# Nanobody changes at the surface of a BLUF domain-containing protein

The binder, a nanobody, covers a mostly helical surface on its target, a BLUF domain-containing protein from Pseudomonadota. All structures and binding effects here are computed, and none was measured in an experiment.

Target sequence: MLSRILYTSRSLCSTSEALALLDHARVANARHDVTGALYLADGRFLQCLEGADEVIGRLLERIRDDPRHCECQVLDRRSISRRVYDGWAMAWLPASPSAALMMKTIVAQTMPSTGPDPRAIGAFFYAMAQTGECE

Starting nanobody: EVQLVESGGGVVQPGGSLRLSCAASGSPISLYLTAWYRQAPGKQRELVALITFRDVTNSADSVKGRFTISRVNAKDTVYLQMNSLRPEDTALYYCYMLELTNGEGDHYWGQGTLVTVSS

The two are predicted to dock like this:
């Protein structure tokens, strides 16, 4: 069963450490047939991961134990029929002015008491995959 | 099939104004985040302004205070009012719609309308 998770956390590392983490994630993800994207802005990681549900579950446990972040929260986990980031072991989504503007606006439309809508966050990742913002 | 048709582009002097329109057919605009992007020759496409289905708006710093996005759901049309135009605003302007509520990320582009700011 193919699954997608959306996940956020607070960064405890520098940008250079995050880029090193990205390099290691790409190798590990390729080995386990995991695809996804990583977005870092304002000290928070936002991540999309796609793969076999069992693989994603084990990966999430390892991610939660990584000391380079804290306040880990799974925003959404669902079955999918198709990968959004097919061909990307881990895409880097730079916090470009366009990406930051879209994310800020999506977050602002949510009710303060409910937090960000996982469907809108998923749409952000879809938009970034389709607009060529990936690296 | 959602289709987007932009209009309102043209040639205008610096300091002038234009209003761009994006008319949607095939689905109500009330289901979408709508954005205007622009692309100048030799440059990457950049987000200019956007409006959500809850009427939350935002715009790029380069156009803030000069450009205003709005929508009229009954007409299935989104507008970009562009004031105090500068030569740097010369670009092909594209309408973009992204579905935020169904988890599928359906999205659509218009073909663009050209804005030229020159004396």
């Amino acid at each position: 069963m193919l699954s997608r998770i959306l996940y956020t956390s607070r960064s405890l590392c520098s940008t250079s450490e995050a880029l090193a983490l990205l390099d290691h994630a790409r190798v590990a993800n390729a080995r386990h047939d995991v695809t996804g994207a990583l977005y870092l802005a304002d000290g928070r990681f936002l991540q999309c991961l796609e793969g076999a549900d069992e693989v994603i579950g084990r990966l999430l446990e390892r991610i939660r134990d990584d000391p380079r972040h804290c306040e880990c929260q799974v925003l959404d986990r669902r079955s999918i029929s198709r990968r959004v980031y097919d061909g990307w072991a881990m895409a880097w989504l730079p916090a470009s002015p366009s990406a930051a503007l879209m994310m800020k606006t999506i977050v602002a439309q949510t009710m303060p008491s409910t937090g960000p809508d996982p469907r809108a966050i998923g749409a952000f990742f879809y938009a970034m995959a389709q607009t060529g913002e990936c690296e | 099939e959602v289709q987007l048709v932009e209009s309102g582009g043209g040639v205008v002097q610096p300091g002038g104004s234009l209003r761009l329109s994006c008319a949607a057919s095939g689905s109500p605009i009330s289901l979408y985040l709508t954005a205007w992007y622009r692309q100048a020759p030799g440059k990457q496409r950049e987000l200019v302004a956007l409006i959500t289905f809850r009427d939350v708006t935002n715009s790029a710093d380069s156009v803030k205070g000069r450009f205003t996005i709005s929508r009229v759901n009954a007409k299935d049309t989104v507008y970009l009012q562009m004031n105090s135009l500068r030569p740097e605003d010369t670009a092909l302007y594209y309408c973009y719609m992204l579905e935020l509520t169904n988890g599928e990320g359906d999205h659509y582009w218009g073909q663009g309308t050209l804005v030229t700011v020159s004396s």

Residues are numbered sequentially along each chain, with no antibody numbering scheme. Each round makes changes to the working design, the best nanobody so far.

1. Binder L33 in CDR1 rests on target I106, while binder G103 in CDR3 grazes target R4, R78 and R119. What do L33→V and G103→K do? Predicted affinity is much lower. V33 has no lasting contact, K103 only brushes target R4 and Y126, and binder L100 loses its backbone hydrogen bond with target A120. Valine may be too short to reach, though either change could be responsible.

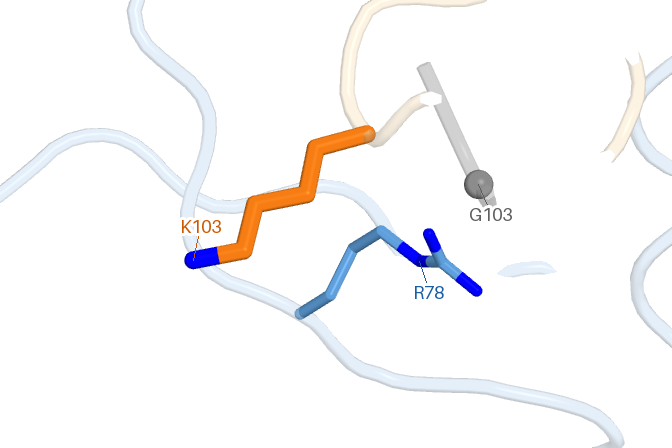
G103→K near target R78, with the old binder laid onto the new pose (old side chain gray, new one orange, target residues blue). These views use one predicted model apiece and draw its polar contacts as dashes; only those that persist from model to model count as bonds in the text.

2. How does the design fare with T52→R, N58→E, L100→D and G105→K? The first three original residues hydrogen-bond to target Q109, T105 and A120 respectively, and G105 skims target Y126. It has far lower predicted affinity. The nanobody sits differently, with R52 on target G87 and W88, while D100 and K105 form salt bridges with target R26 and E135. So much new charge probably suits the original site poorly.

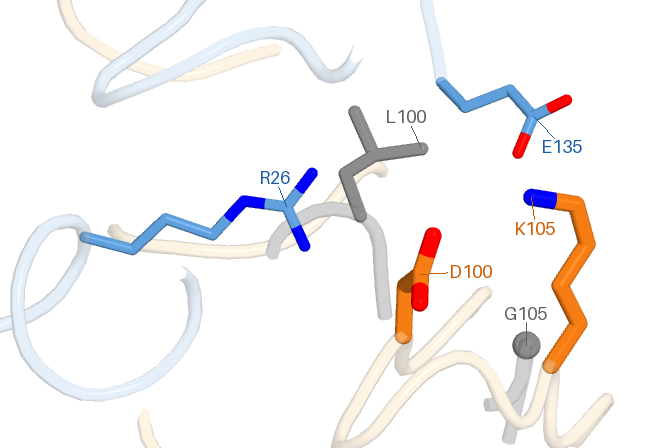
L100→D and G105→K with target R26 and E135, the old binder overlaid on the new pose.

3. Binder L50 in CDR2 lies against target L101, M102 and T105, and binder G105 just reaches target Y126. What follows from L50→R and G105→M? The pair leaves predicted affinity much lower. The variant cannot be placed reliably, so its contacts are unknown. A likely cost is putting charged arginine against a largely nonpolar patch.

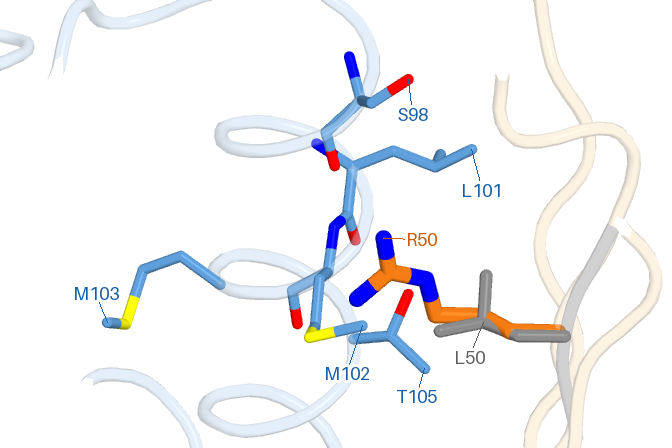
L50→R near target L101, M102 and T105, with the variant laid onto the earlier pose.

4. What happens with V56→I and N58→E in CDR2, where the valine touches target A108 and Q109, and the asparagine meets target L101 and hydrogen-bonds to target T105? Predicted affinity is lower. I56 keeps the same partners, and E58 trades the hydrogen bond for a salt bridge with target K104. Binder L100 also lets go of target A120, and the new charge pair apparently does not repay these losses.

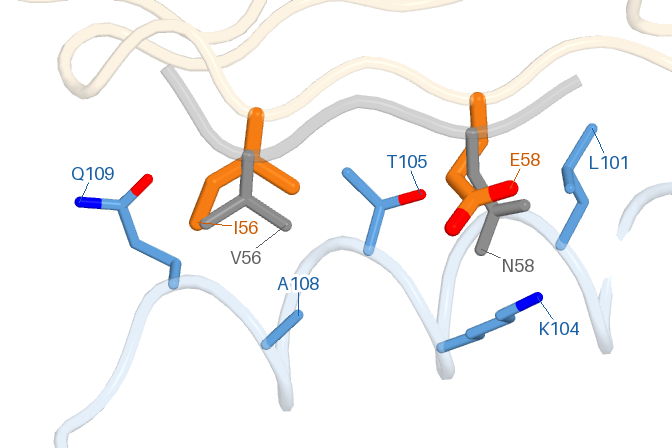
N58→E and V56→I beside target L101, K104, T105, A108 and Q109.

5. Binder L50 covers target L101, M102 and T105, and binder R54 bonds to the backbone of target Q109. In CDR3, L98 touches target A123 and A127, and G105 grazes target Y126. What comes of L50→V, R54→K, L98→V and G105→I? Predicted affinity is about the same, so the working design stays. In a shifted pose, V50 keeps only target T105 and K54 hardly makes contact. V98 meets target A123 and Y126, and I105 meets target V84 and Y126. New nonpolar contact in CDR3 may offset what CDR2 gives up.

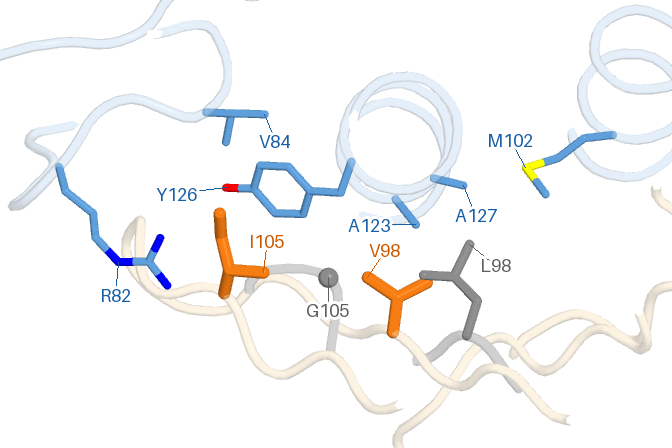
L98→V and G105→I among target V84, A123, Y126 and A127.

6. Binder H107 in CDR3 leans on target Q130. What if H107→F accompanies L50→R, which replaces the leucine on target L101, M102 and T105? The result is far lower predicted affinity. No dependable pose emerges, as in round 3. The shared arginine is the natural suspect, though it is never tested alone.

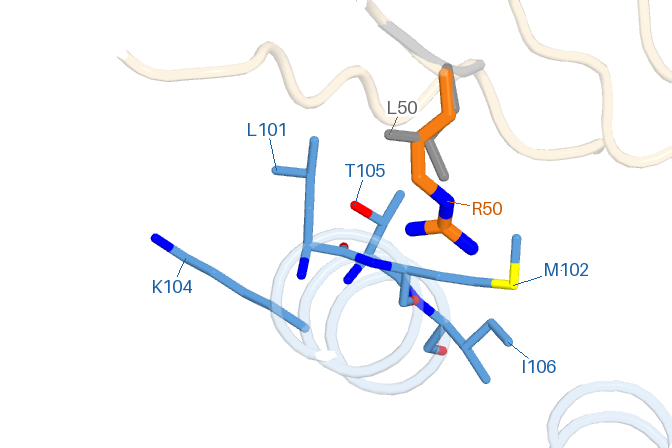
L50→R near target L101, M102, T105 and I106, with the variant overlaid on the earlier pose.

7. Binder L50 sits on that same patch, binder F53 and R54 contact target Q109, and binder G105 skims target Y126. How do L50→S, F53→T, R54→S and G105→D compare? They give much lower predicted affinity. The pose shifts, S50 and T53 hydrogen-bond to target T105 and Q109 respectively, S54 lacks a steady partner, and D105 touches target Y126. Small polar groups seem a poor exchange for the nonpolar surface removed.

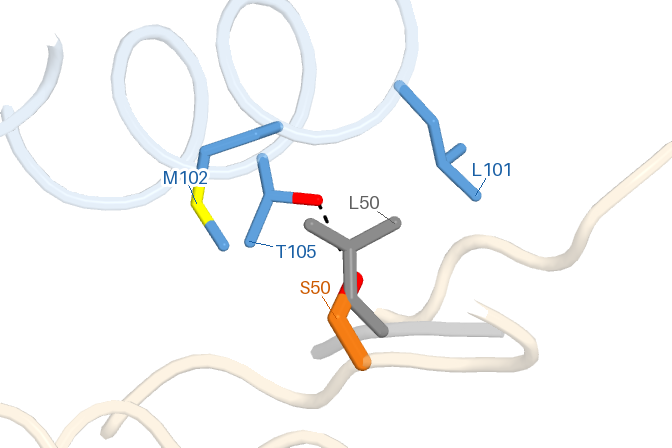
L50→S beside target L101, M102 and T105.

8. What is the effect of V56→I and H107→E, given that the valine touches target A108 and Q109 and the histidine touches target Q130? Predicted affinity comes out lower. I56 keeps only target Q109, while E107 lies against target Y126 and Q130. The pose moves, giving binder R54 a salt bridge with target D117 but parting binder L100 from target A120. Losing that backbone bond may contribute, although round 5 tolerates it.

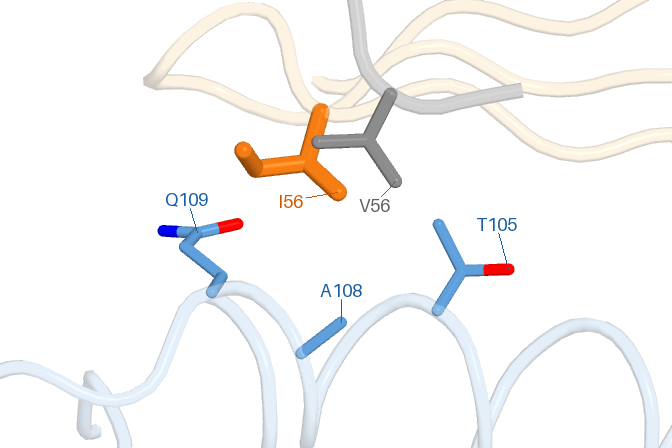
V56→I with target T105, A108 and Q109.

9. Binder Y96 in CDR3 only brushes target M102 and A127, while binder L50 presses on target L101, M102 and T105. Where do L50→F and Y96→F lead? They lead to much lower predicted affinity. F50 keeps leucine's partners, F96 has no stable contact, and binder L47, F53 and V56 lose target L101, Q109 and A108 respectively. The bulkier ring at 50 may prop its neighbours away from the surface.

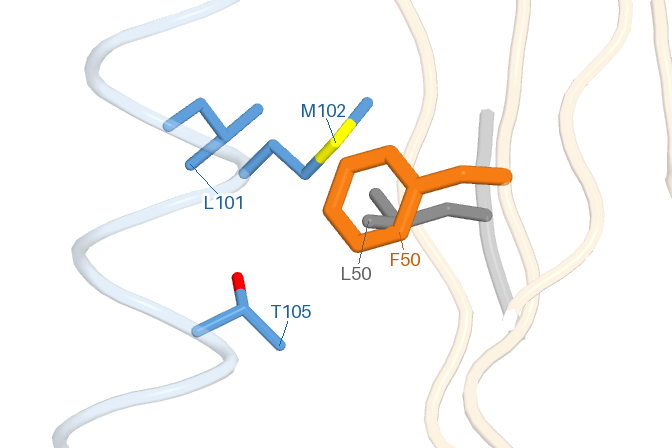
L50→F against target L101, M102 and T105.

10. Binder L33 touches target I106, binder T52 and N58 hydrogen-bond to target Q109 and T105, and binder S59 grazes target L101. What do L33→V, T52→A, N58→W and S59→I produce? Predicted affinity is far lower. With no trustworthy pose, contacts cannot explain the result. Trimming some contacting side chains while enlarging others could spoil the fit.

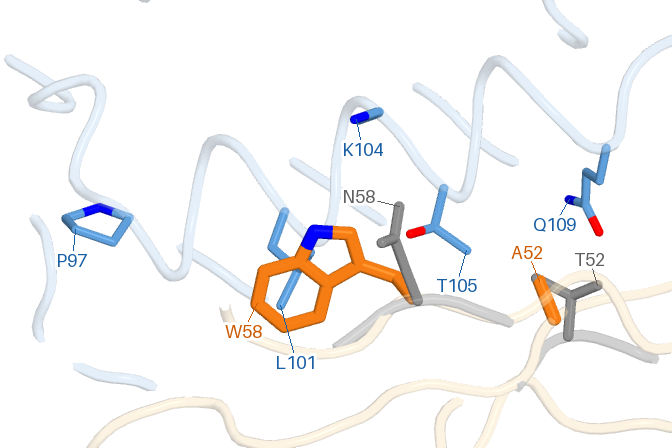
N58→W and T52→A near target L101, K104, T105 and Q109, with the variant laid onto the earlier pose.

11. Binder N58 contacts target L101 and T105, and binder L100 pairs its backbone with that of target A120. What do N58→G and L100→T bring? Predicted affinity is higher, and both changes enter the working design. G58 scarcely touches the target, and T100 preserves the backbone bond. Binder T52 now reaches target T105, and the backbone of binder R54 bonds to target Q109. Removing the side chain at 58 may let CDR2 settle closer, but neither change is tested separately.

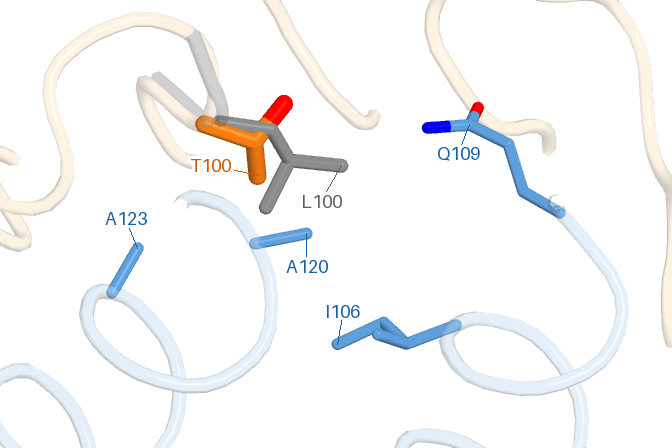
L100→T with target I106, Q109, A120 and A123.

12. Binder R54 now lies along target Q109 and M111, and binder G58 just skims target L101 and T105. What happens with R54→Y and G58→V? Against the new working design, predicted affinity is much lower. The variant's placement is uncertain. Branched valine might crowd the space left by glycine, or tyrosine might fit poorly where flexible arginine lay.

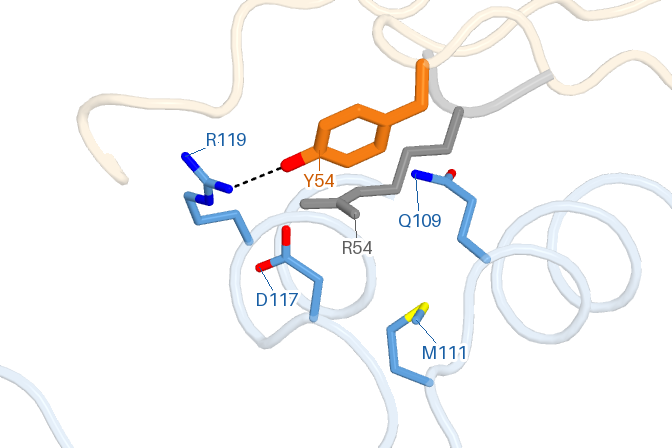
R54→Y near target Q109, M111, D117 and R119.

13. How do T52→R and H107→E fare, when the threonine contacts target T105 and Q109 and the histidine contacts target A127 and Q130? They leave predicted affinity far lower. R52 touches target I106 and bonds to the backbone of target T105, and E107 forms a salt bridge with target R82. However, the pose shifts and the binder's framework residue L47 loses target S98. Arginine may be too long for this position.

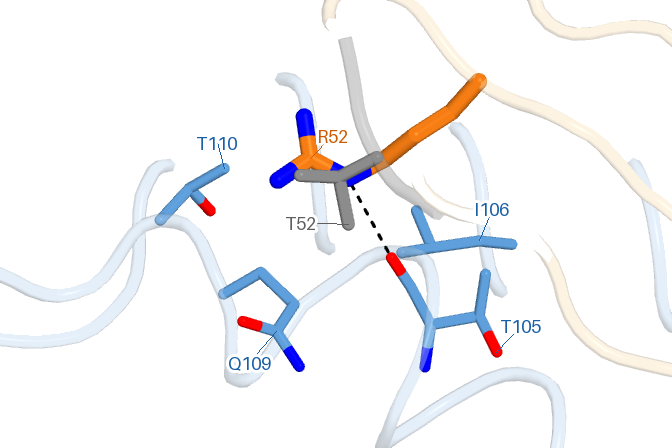
T52→R among target T105, I106, Q109 and T110.

14. The backbones of binder R54 and T101 bond to target Q109 and R119. Binder G58 grazes target L101 and T105, and binder G105 skims the target helix around Y126. What results from R54→Q, G58→T, T101→W and G105→R? Much lower predicted affinity follows. No pose is reliable enough to show why, though added bulk may interfere and, as in round 12, a branched residue replaces glycine at 58.

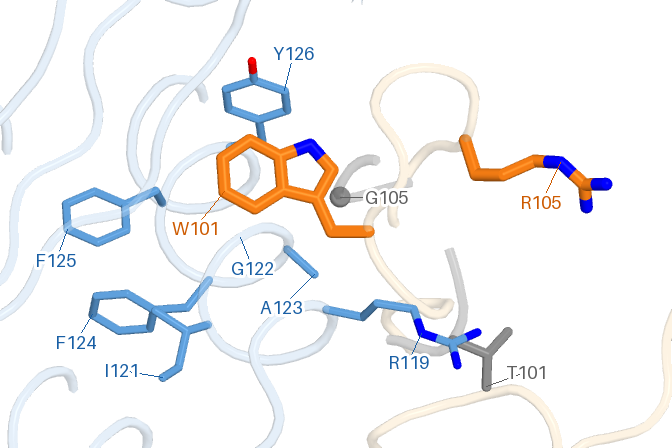
T101→W and G105→R near target R119, A123 and Y126, with the variant overlaid on the earlier pose.

15. Binder F53, R54 and V56 all touch target Q109, and binder Y96 brushes target M102 and A127. What follows from F53→W, R54→K, V56→N and Y96→L? The variant has higher predicted affinity and becomes the working design. In a shifted pose, W53 spans target I106, R119, A120 and A123. N56 touches target Q109, L96 meets target Q130, and K54 has no steady partner. Binder T100 gains a hydrogen bond to target R119, while binder T52 loses its bond to target Q109. Tryptophan's broad ring plausibly helps by bridging helices, but the gain belongs to the whole set.

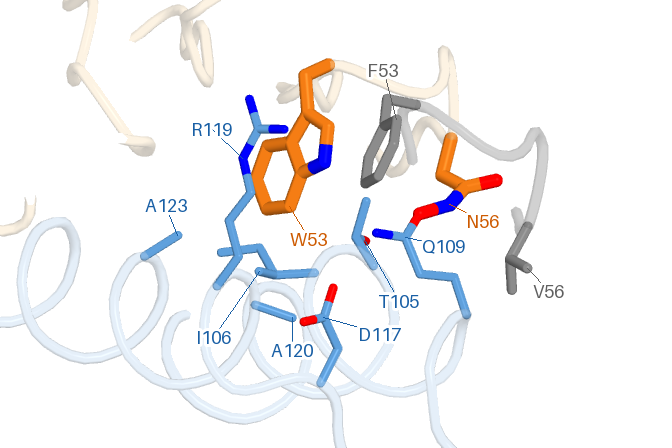
F53→W and V56→N with target I106, Q109, R119, A120 and A123.

16. Binder L33 rests on target I106, binder W53 spans target I106, R119, A120 and A123, binder N56 meets target Q109, and the backbone of binder G103 bonds to target R4. What do L33→P, W53→F, N56→I and G103→H do? Predicted affinity is lower. The pose moves, P33 loses steady contact, and F53 merely grazes target T110. I56 stays on target Q109 and H103 hydrogen-bonds to target R78, which probably cannot replace the packing lost around target I106.

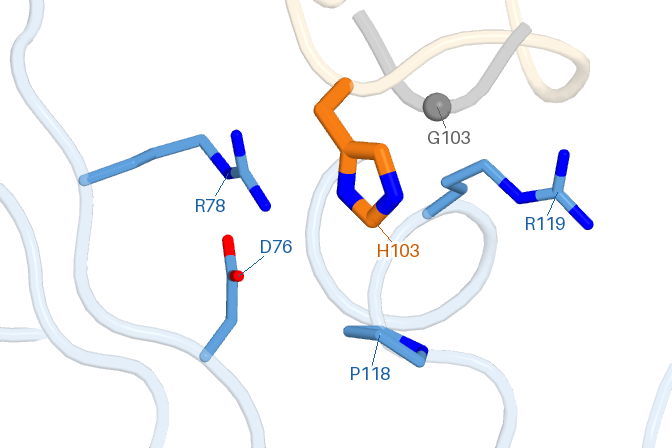
G103→H near target R78 and R119, with the old binder laid onto the new pose.

17. Binder T52 lies on target T105 and I106. In CDR3, T100 hydrogen-bonds to target R119, E104 bonds to target S81 and R82, and G105 skims target V84 and Y126. Where do T52→S, T100→D, E104→G and G105→A lead? Predicted affinity ends up much lower. S52 hardly reaches target I106, D100 touches target R119 without the bond, and G104 has no lasting contact. These losses likely outweigh the new bonds from A105's backbone to target R82 and Y126.

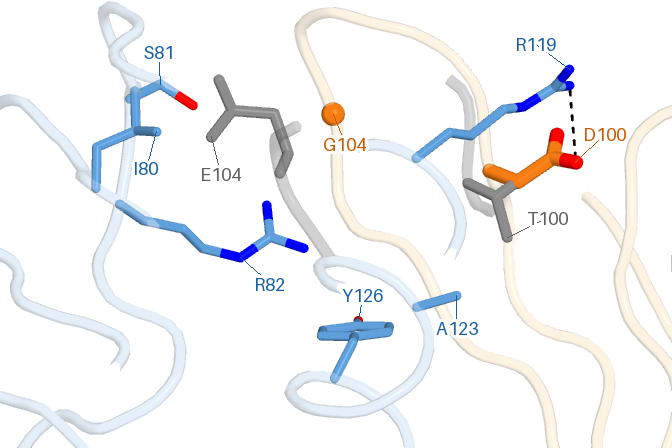
T100→D and E104→G with target I80, S81, R82 and R119.

The best design is the one from round 15, carrying F53→W, R54→K, V56→N, N58→G, Y96→L and L100→T. Its predicted affinity is much higher than that of the starting nanobody, and its interface is modelled with confidence.

Final nanobody: EVQLVESGGGVVQPGGSLRLSCAASGSPISLYLTAWYRQAPGKQRELVALITWKDNTGSADSVKGRFTISRVNAKDTVYLQMNSLRPEDTALYYCLMLETTNGEGDHYWGQGTLVTVSS

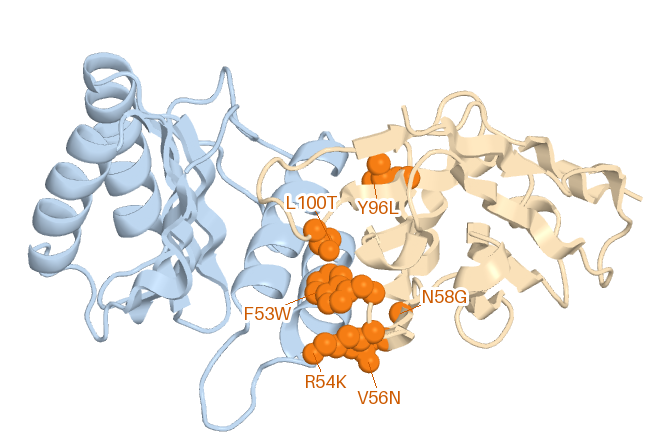
The final complex, with the target pale blue, the binder pale orange and side chains that differ from the start as orange spheres.

The predictions favor a nonpolar core, with binder L33, L47 and L50 covering the target helix that bears L101, M102, T105 and I106. Beside them they favor compact threonine at binder 52, glycine at 58, and a broad aromatic at 53 reaching from target I106 to A123. Binder L96 and L98 continue the packing over target Y126, A127 and Q130.

Polar groups complete the modelled interface. Binder T100 bonds to target R119, the backbone of binder G103 to target R4, and binder H107 and W109 to target Q130. The acidic binder residues E104 and D106 engage the target loop at S81 and R82.

Because every round combines changes, advice on single positions is an inference. Within the binder, the predictions disfavor arginine, serine or phenylalanine at 50, valine or proline at 33, replacing T52, aspartate at 100, and branched or bulky residues at 58. They also give little reason to pursue a new salt bridge at the expense of existing contacts along the target's helices.